# A nanobody against a Clostridium DUF3783 domain-containing protein

The surface covered by this nanobody, on a DUF3783 domain-containing protein from Clostridium, consisted of strand residues flanked by helices and loops, with hydrophobic side chains lying among charged ones. All structures and binding effects described here were computed, and none was measured.

Target sequence: MIGLNRKVLLVYGFNEEEKSILKKLVIENKIPSFKCIDKSMATNSLECILCDVDNSKYYGELPEEKVVLFNSCKDKEVTKAISTIKENISMDVIFAMVTETSVKWSFKELLEHLIEEREWFKNNSK

Starting nanobody: EVQLVESGGGLVQAGGSLRLSCVASGINVELRFLAWYRQPPGNERDWVATIAGGNISYADSVKGRFTVSRDNAKNTLYLQMNSLEPEDTATYYCWDAFYEIWGQGTLVTVSS

A model of the two together, with the target as the first chain:
């Protein structure tokens, strides 16, 4: 699947103003371009989302968290994107890498794992 | 608590090999941007290698001699160091970019 080699950010939970800022940051700060994940995509695998394949629609609940997933991005692009997003949009963003393993997960599965991890970190890092 | 714990350091002769481990708890190494750094005695920390998603990068000084890998089942990051030189003597640290956490380090001493 050519989607696995696609340099892109998958973003979830940003409002319209924040998405507008993200578009400016792509142009001005040369961070990788992004594709939005909306709630209806939650049961699709990241692989399907990366390849623009729409297998199923999700109608249930999904947590309201800001998430940025990095696919096929170089290390300097990732670190620049993290700092740029934190400085210009929000410090309260969950970041993760897409991997050969996690690309097979549904977005819902991934999001649940990331939230559990973030909550554990908040409770244990005081 | 979220921790990165390095191990595998020690004394080795020039030309020898060591494998360092970084065991993570509280985070999933597969989903993270992780790196190895080293701090030679009396010097600043230097970047050694990064593993981020499917991308692995190395500093020029270690390229071809060091290999990064991870074992998702053990939630562990490895640094295989071959053809060690006295200049590789340093405390080696594991680092996570997303939570900005450092391990405590493991000392590698390469004797001539």
């Amino acid at each position: 699947m050519i989607g696995l080699n696609r340099k892109v950010l998958l973003v979830y939970g940003f409002n319209e103003e924040e998405k507008s800022i993200l578009k400016k940051l792509v142009i001005e700060n040369k961070i990788p371009s992004f594709k939005c994940i909306d709630k209806s995509m939650a049961t699709n695998s990241l692989e399907c989302i990366l390849c623009d394949v729409d297998n199923s629609k999700y109608y249930g609940e999904l947590p309201e968290e800001k998430v940025v997933l990095f696919n096929s991005c170089k290390d300097k692009e990732v670190t620049k994107a993290i700092s740029t997003i934190k400085e210009n949009i929000s410090m309260d963003v969950i970041f993760a890498m897409v991997t050969e393993t996690s690309v097979k997960w549904s977005f819902k599965e991934l999001l649940e794992h990331l939230i559990e991890e973030r909550e554990w970190f908040k409770n244990n890092s005081k | 608590e979220v921790q990165l714990v390095e191990s595998g350091g020690g004394l080795v002769q020039a030309g020898g090999s060591l494998r360092l481990s970084c065991v993570a708890s509280g985070i999933n190494v597969e989903l993270r941007f992780l790196a190895w750094y080293r701090q030679p005695p009396g010097n600043e920390r230097d970047w050694v290698a990064t593993i981020a998603g499917g991308n692995i990068s190395y500093a020029d000084s270690v390229k071809g001699r060091f290999t990064v890998s991870r074992d998702n089942a053990k939630n562990t990051l490895y640094l295989q160091m071959n053809s060690l030189e006295p200049e590789d003597t340093a405390t080696y640290y594991c680092w996570d970019a997303f939570y900005e956490i450092w391990g405590q380090g493991t000392l590698v001493t390469v004797s001539s």

Numbering is sequential along each chain and follows no antibody scheme. Each variant was made from the incumbent, the best design up to that point, and compared with it.

## 1. F98R

F98R, in CDR3, was predicted to diminish binding sharply. The phenylalanine had packed against target F70, V78, I82, F95, A96 and M97, whereas the arginine variant could not be placed reliably. Such a hydrophobic patch probably offered nothing to compensate a buried charge.

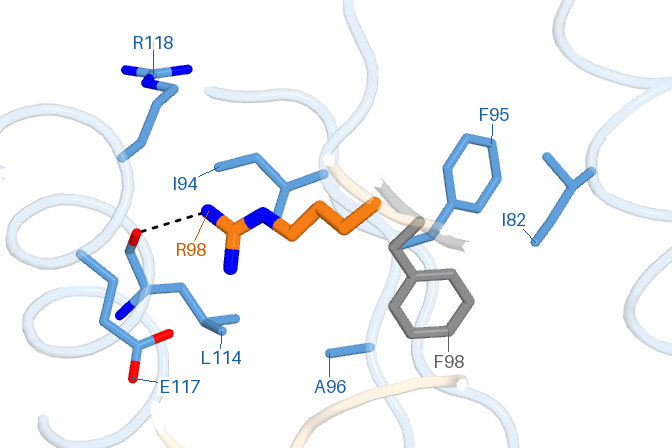
F98R with target I82, F95, A96 and E117, showing the old side chain in gray, the new in orange and target residues in blue. Each close-up shows one of several predicted models, with close polar atoms joined by dashes; some don't hold up in repeat predictions, and the text doesn't count them.

## 2. F98W

Tryptophan at the same position, F98W, underperformed in silico. Its binding geometry was uncertain, so no new contacts could be assigned. Tryptophan is aromatic too, which suggested that the patch around target F70 and I82 also restricted size and shape.

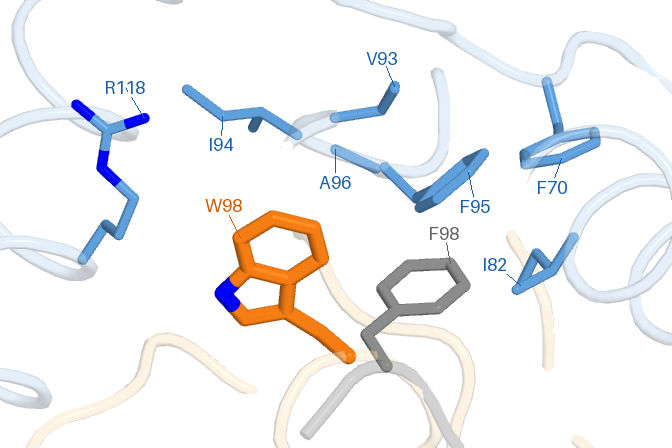
F98W beside target F70, I82, F95 and A96.

## 3. S57D

The CDR2 replacement S57D was predicted to be neutral. Serine had only grazed target D75, and aspartate put a like charge near it. Any repulsion may have been softened by solvent. The starting design remained the incumbent.

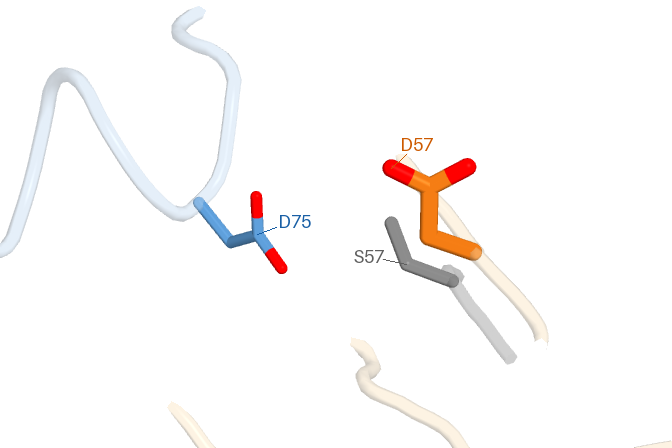
S57D with target D75.

## 4. Y99N

Y99N, in CDR3, was expected to reduce affinity. Tyrosine had rested against target F121, and the asparagine variant yielded no dependable model of the complex. A small amide was presumably a poor substitute for a ring against this aromatic helix residue.

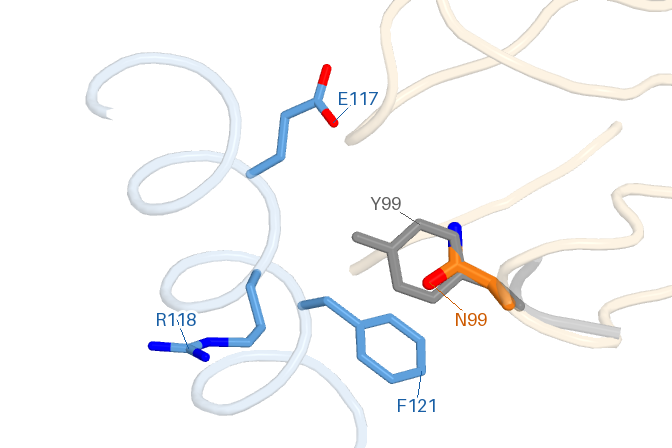
Y99N near target E117, R118 and F121.

## 5. A52P

Predicted binding was essentially unchanged by A52P in CDR2. Alanine had packed on target M97, while proline leaned on target D75 instead. One small contact apparently made up for the other, and alanine stayed.

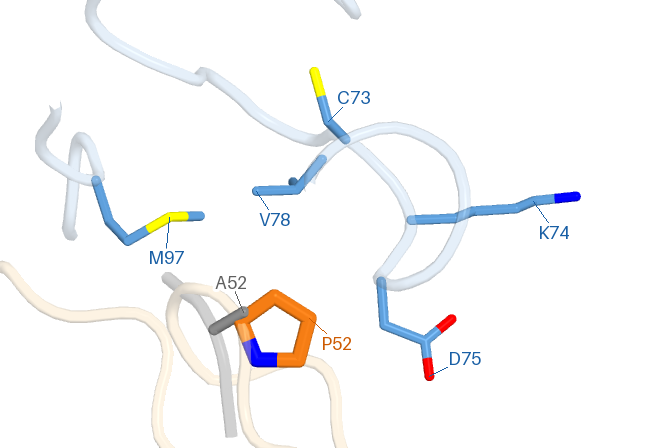
A52P with target D75, V78 and M97.

## 6. T50D

T50D, also in CDR2, was computed to be favorable. Like threonine, the aspartate packed against target D75, but it brought two negative charges close together. That would ordinarily be a liability, and the contacts did not explain the gain. This variant became the incumbent.

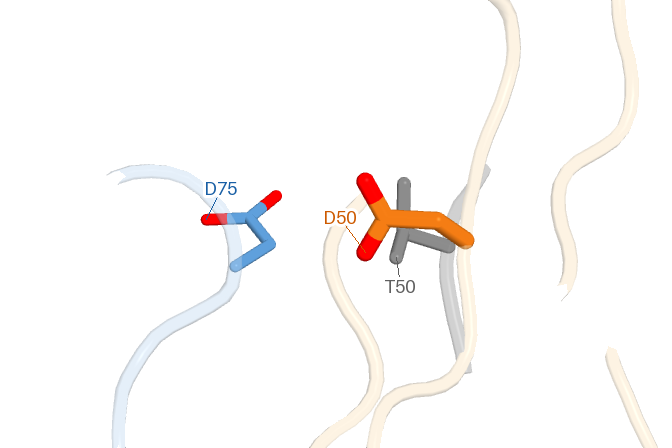
T50D beside target D75.

## 7. N28T

In CDR1, N28T was predicted to boost binding. Threonine kept the backbone hydrogen bond to target E117 and added a hydrogen bond to target H113, although binder F33 lost its packing on target T79. A second polar attachment to that helix plausibly outweighed the loss. T28 was carried forward with D50.

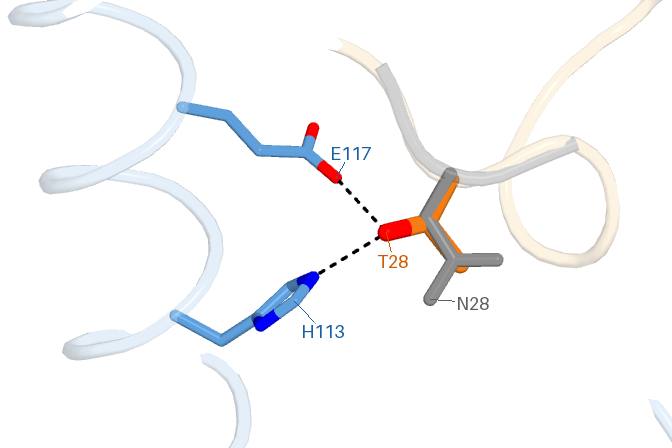
N28T with target H113 and E117.

## 8. L31Y

The CDR1 replacement L31Y was computed to be strongly unfavorable. Leucine had packed on target L110 while its backbone hydrogen-bonded to that of target M97. With tyrosine, no convincing bound arrangement emerged. A long ring with a polar tip may have been hard to accommodate beside this backbone pairing.

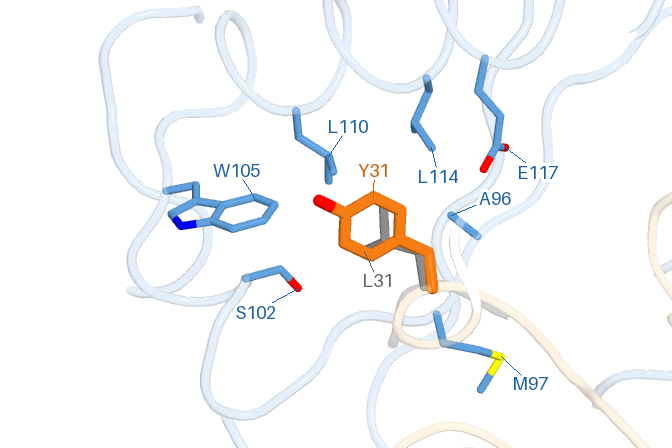
L31Y among target M97, W105, L110 and L114.

## 9. G53A

G53A, in CDR2, was expected to reduce affinity greatly. Glycine had lightly brushed target M97, V98 and T99. Alanine packed on M97, and binder F33 regained target T79, but binder E30 and N55 lost hydrogen bonds to the backbones of target S102 and C73, respectively. Even a methyl group seemed enough to disturb the surrounding loops.

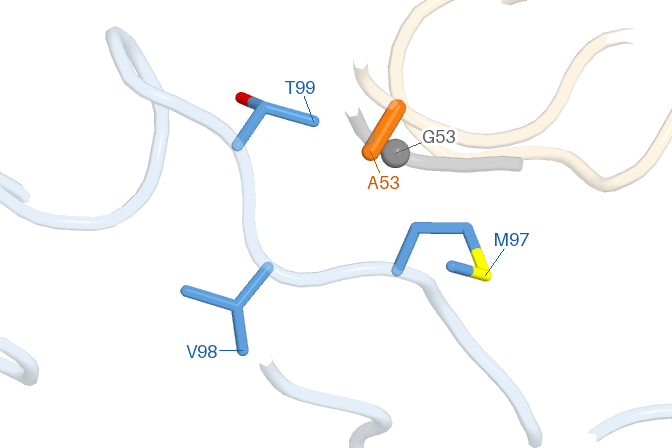
G53A with target M97, V98 and T99.

## 10. G53F

G53F underperformed badly in silico. Where glycine had skimmed target M97 through T99, phenylalanine left the nanobody's placement unresolved. As with alanine, the likely cause was a lack of room or a loop conformation that needed glycine.

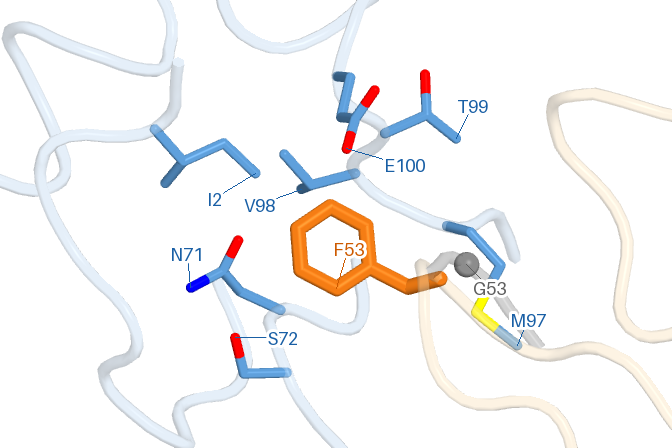
G53F near target S72, M97, V98 and T99.

## 11. L31F

L31F was predicted to be deleterious. Phenylalanine retained the backbone bond to target M97 and extended the packing from target L110 to S102, W105 and H113. Binder F33 picked up target T79 and binder Y99 hydrogen-bonded to target E117, but binder E30 lost its bond to the target S102 backbone. The wider contacts evidently did not mean a better fit, perhaps because the ring displaced its neighbors.

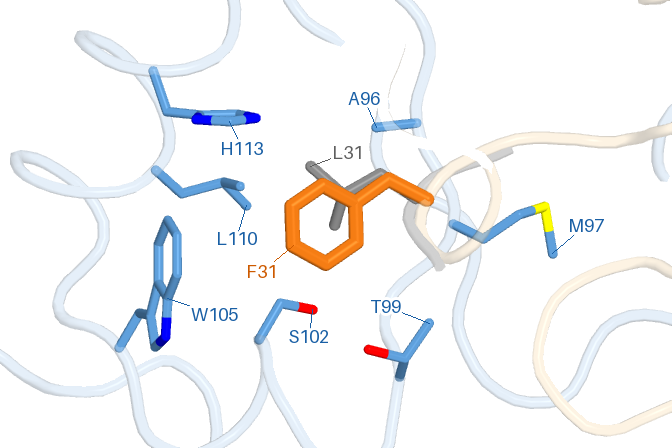
L31F with target S102, W105, L110 and H113.

## 12. Y99F

Removing the tyrosine hydroxyl through Y99F was expected to enhance affinity. Packing spread from target F121 to E117 and R118, and the nanobody's framework residue E1 came to rest on target N124. The nonpolar ring probably settled more closely against the aliphatic portions of the two charged side chains. F99 joined T28 and D50 in the incumbent.

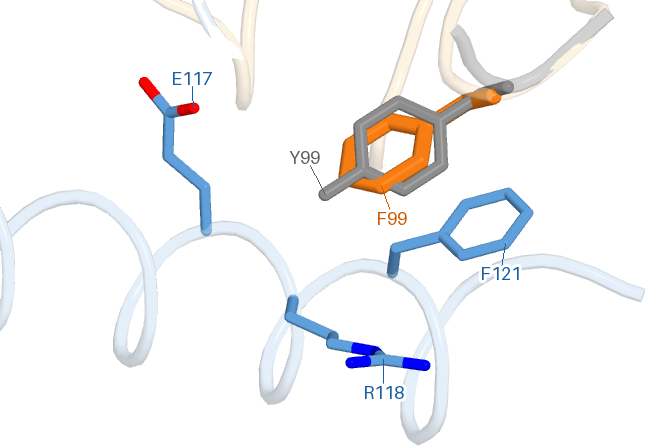
Y99F beside target E117, R118 and F121.

## 13. N55G

N55G, in CDR2, was predicted to diminish binding. Asparagine had hydrogen-bonded to the backbone of target C73, whereas glycine made no lasting contact. Binder G54 formed a backbone bond to C73 instead, and binder F33 reached target M97, but binder A52 lost M97 and binder E30 lost its bond to target S102. The rearranged loop apparently did not make up for the missing amide.

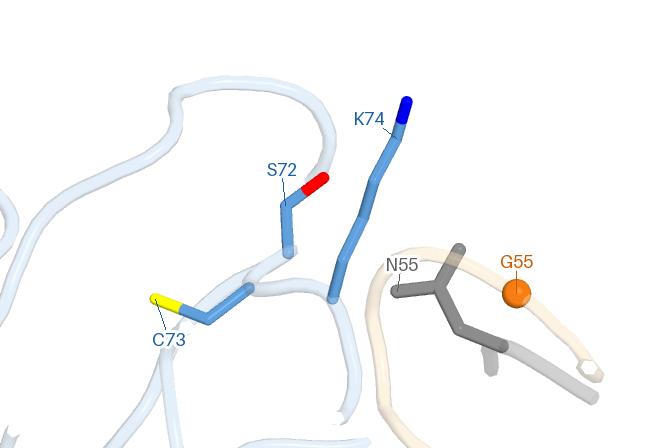
N55G with target S72, C73 and K74.

## 14. G53S

G53S was computed to be unfavorable. Serine turned glycine's glancing contact into a hydrogen bond with the backbone of target V98, while binder A52 lost its packing on target M97. That bond may have partly offset the cost of a side chain here, since the penalty was milder than for alanine or phenylalanine.

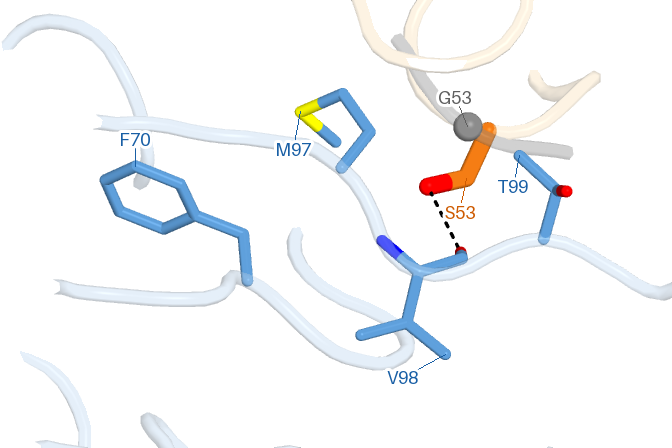
G53S near target M97, V98 and T99.

## 15. L31V

A large drop in affinity was expected from L31V. Valine preserved the backbone bond to target M97 but no longer reached target L110, and binder A52 also came off M97. With valine seemingly too short and both aromatics too bulky, the site appeared closely matched to leucine.

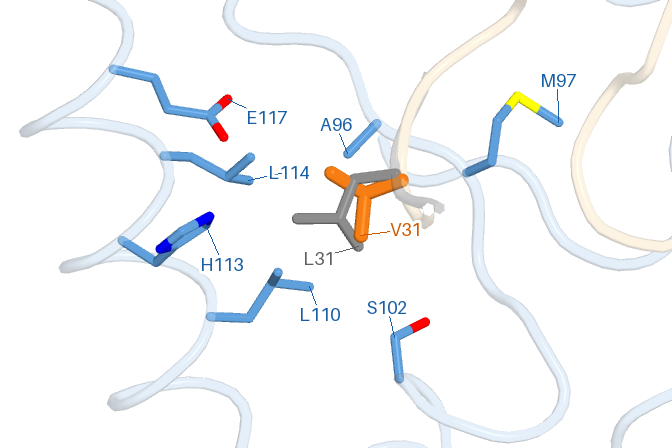
L31V with target M97, L110 and L114.

## 16. F99L

F99L underperformed the incumbent in silico. Leucine held on to target F121 but gave up E117 and R118, and binder I101 lost its own contact with F121. Taken with the asparagine and tyrosine results, this suggested that the helix face preferred a flat, nonpolar ring.

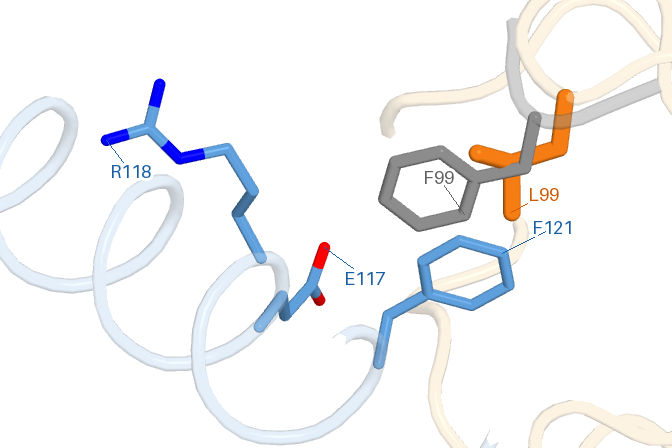
F99L beside target E117, R118 and F121.

## 17. F33P

The CDR1 replacement F33P was predicted to be highly deleterious. Phenylalanine had packed on target D75 and V78, while proline touched V78 and M97. Binder A52 gained contact with D75, but binder S57 lost a hydrogen bond to it, and binder E1 left target N124. Both the loss of the ring and proline's backbone constraint could have contributed.

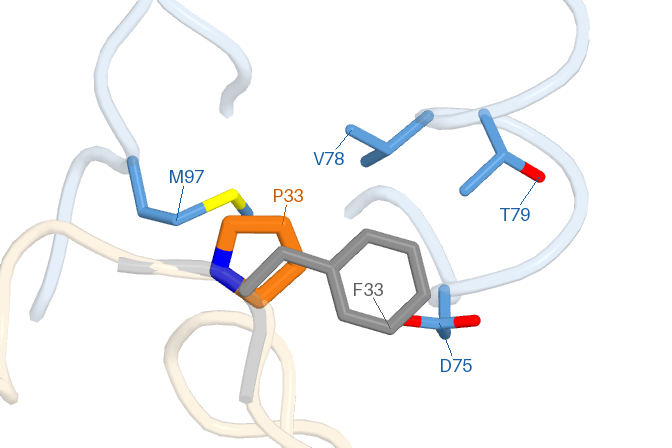
F33P with target D75, V78, T79 and M97.

## What the target wants from a binder

The best design overall carried N28T, T50D and Y99F. It far outperformed the starting nanobody in silico, and its interface was modelled with confidence.

Final nanobody: EVQLVESGGGLVQAGGSLRLSCVASGITVELRFLAWYRQPPGNERDWVADIAGGNISYADSVKGRFTVSRDNAKNTLYLQMNSLEPEDTATYYCWDAFFEIWGQGTLVTVSS

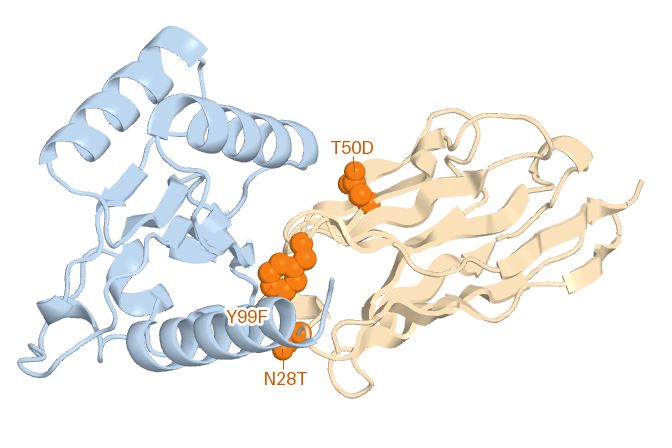
The final complex, with the target in pale blue, the binder in pale orange and the side chains that differ from the start as orange spheres.

The predictions favored well-fitted hydrophobic side chains at four binder positions: phenylalanine at 98 on the patch around target F70, I82 and F95; phenylalanine at 99 against target E117, R118 and F121; leucine at 31 against target L110; and phenylalanine at 33 over target D75 and V78.

Around these, they favored threonine at binder position 28, bonding to target H113 and E117, asparagine at 55 for the target C73 backbone, and glycine at 53. Aspartate was preferred to threonine at 50, for reasons that remained unclear. Binder E30 hydrogen-bonded to target T99, T101 and S102, and binder R32 and E100 formed salt bridges with target E117 and K86, respectively, though none of the three was varied. Binder positions 52 and 57 each tolerated the one replacement tried.

The predictions argued against positive charge or extra bulk at binder position 98, aromatic or shorter side chains at 31, losing the ring at 33 or 99, and adding a side chain at 53. New local contacts were a poor guide when neighboring ones were lost along with them.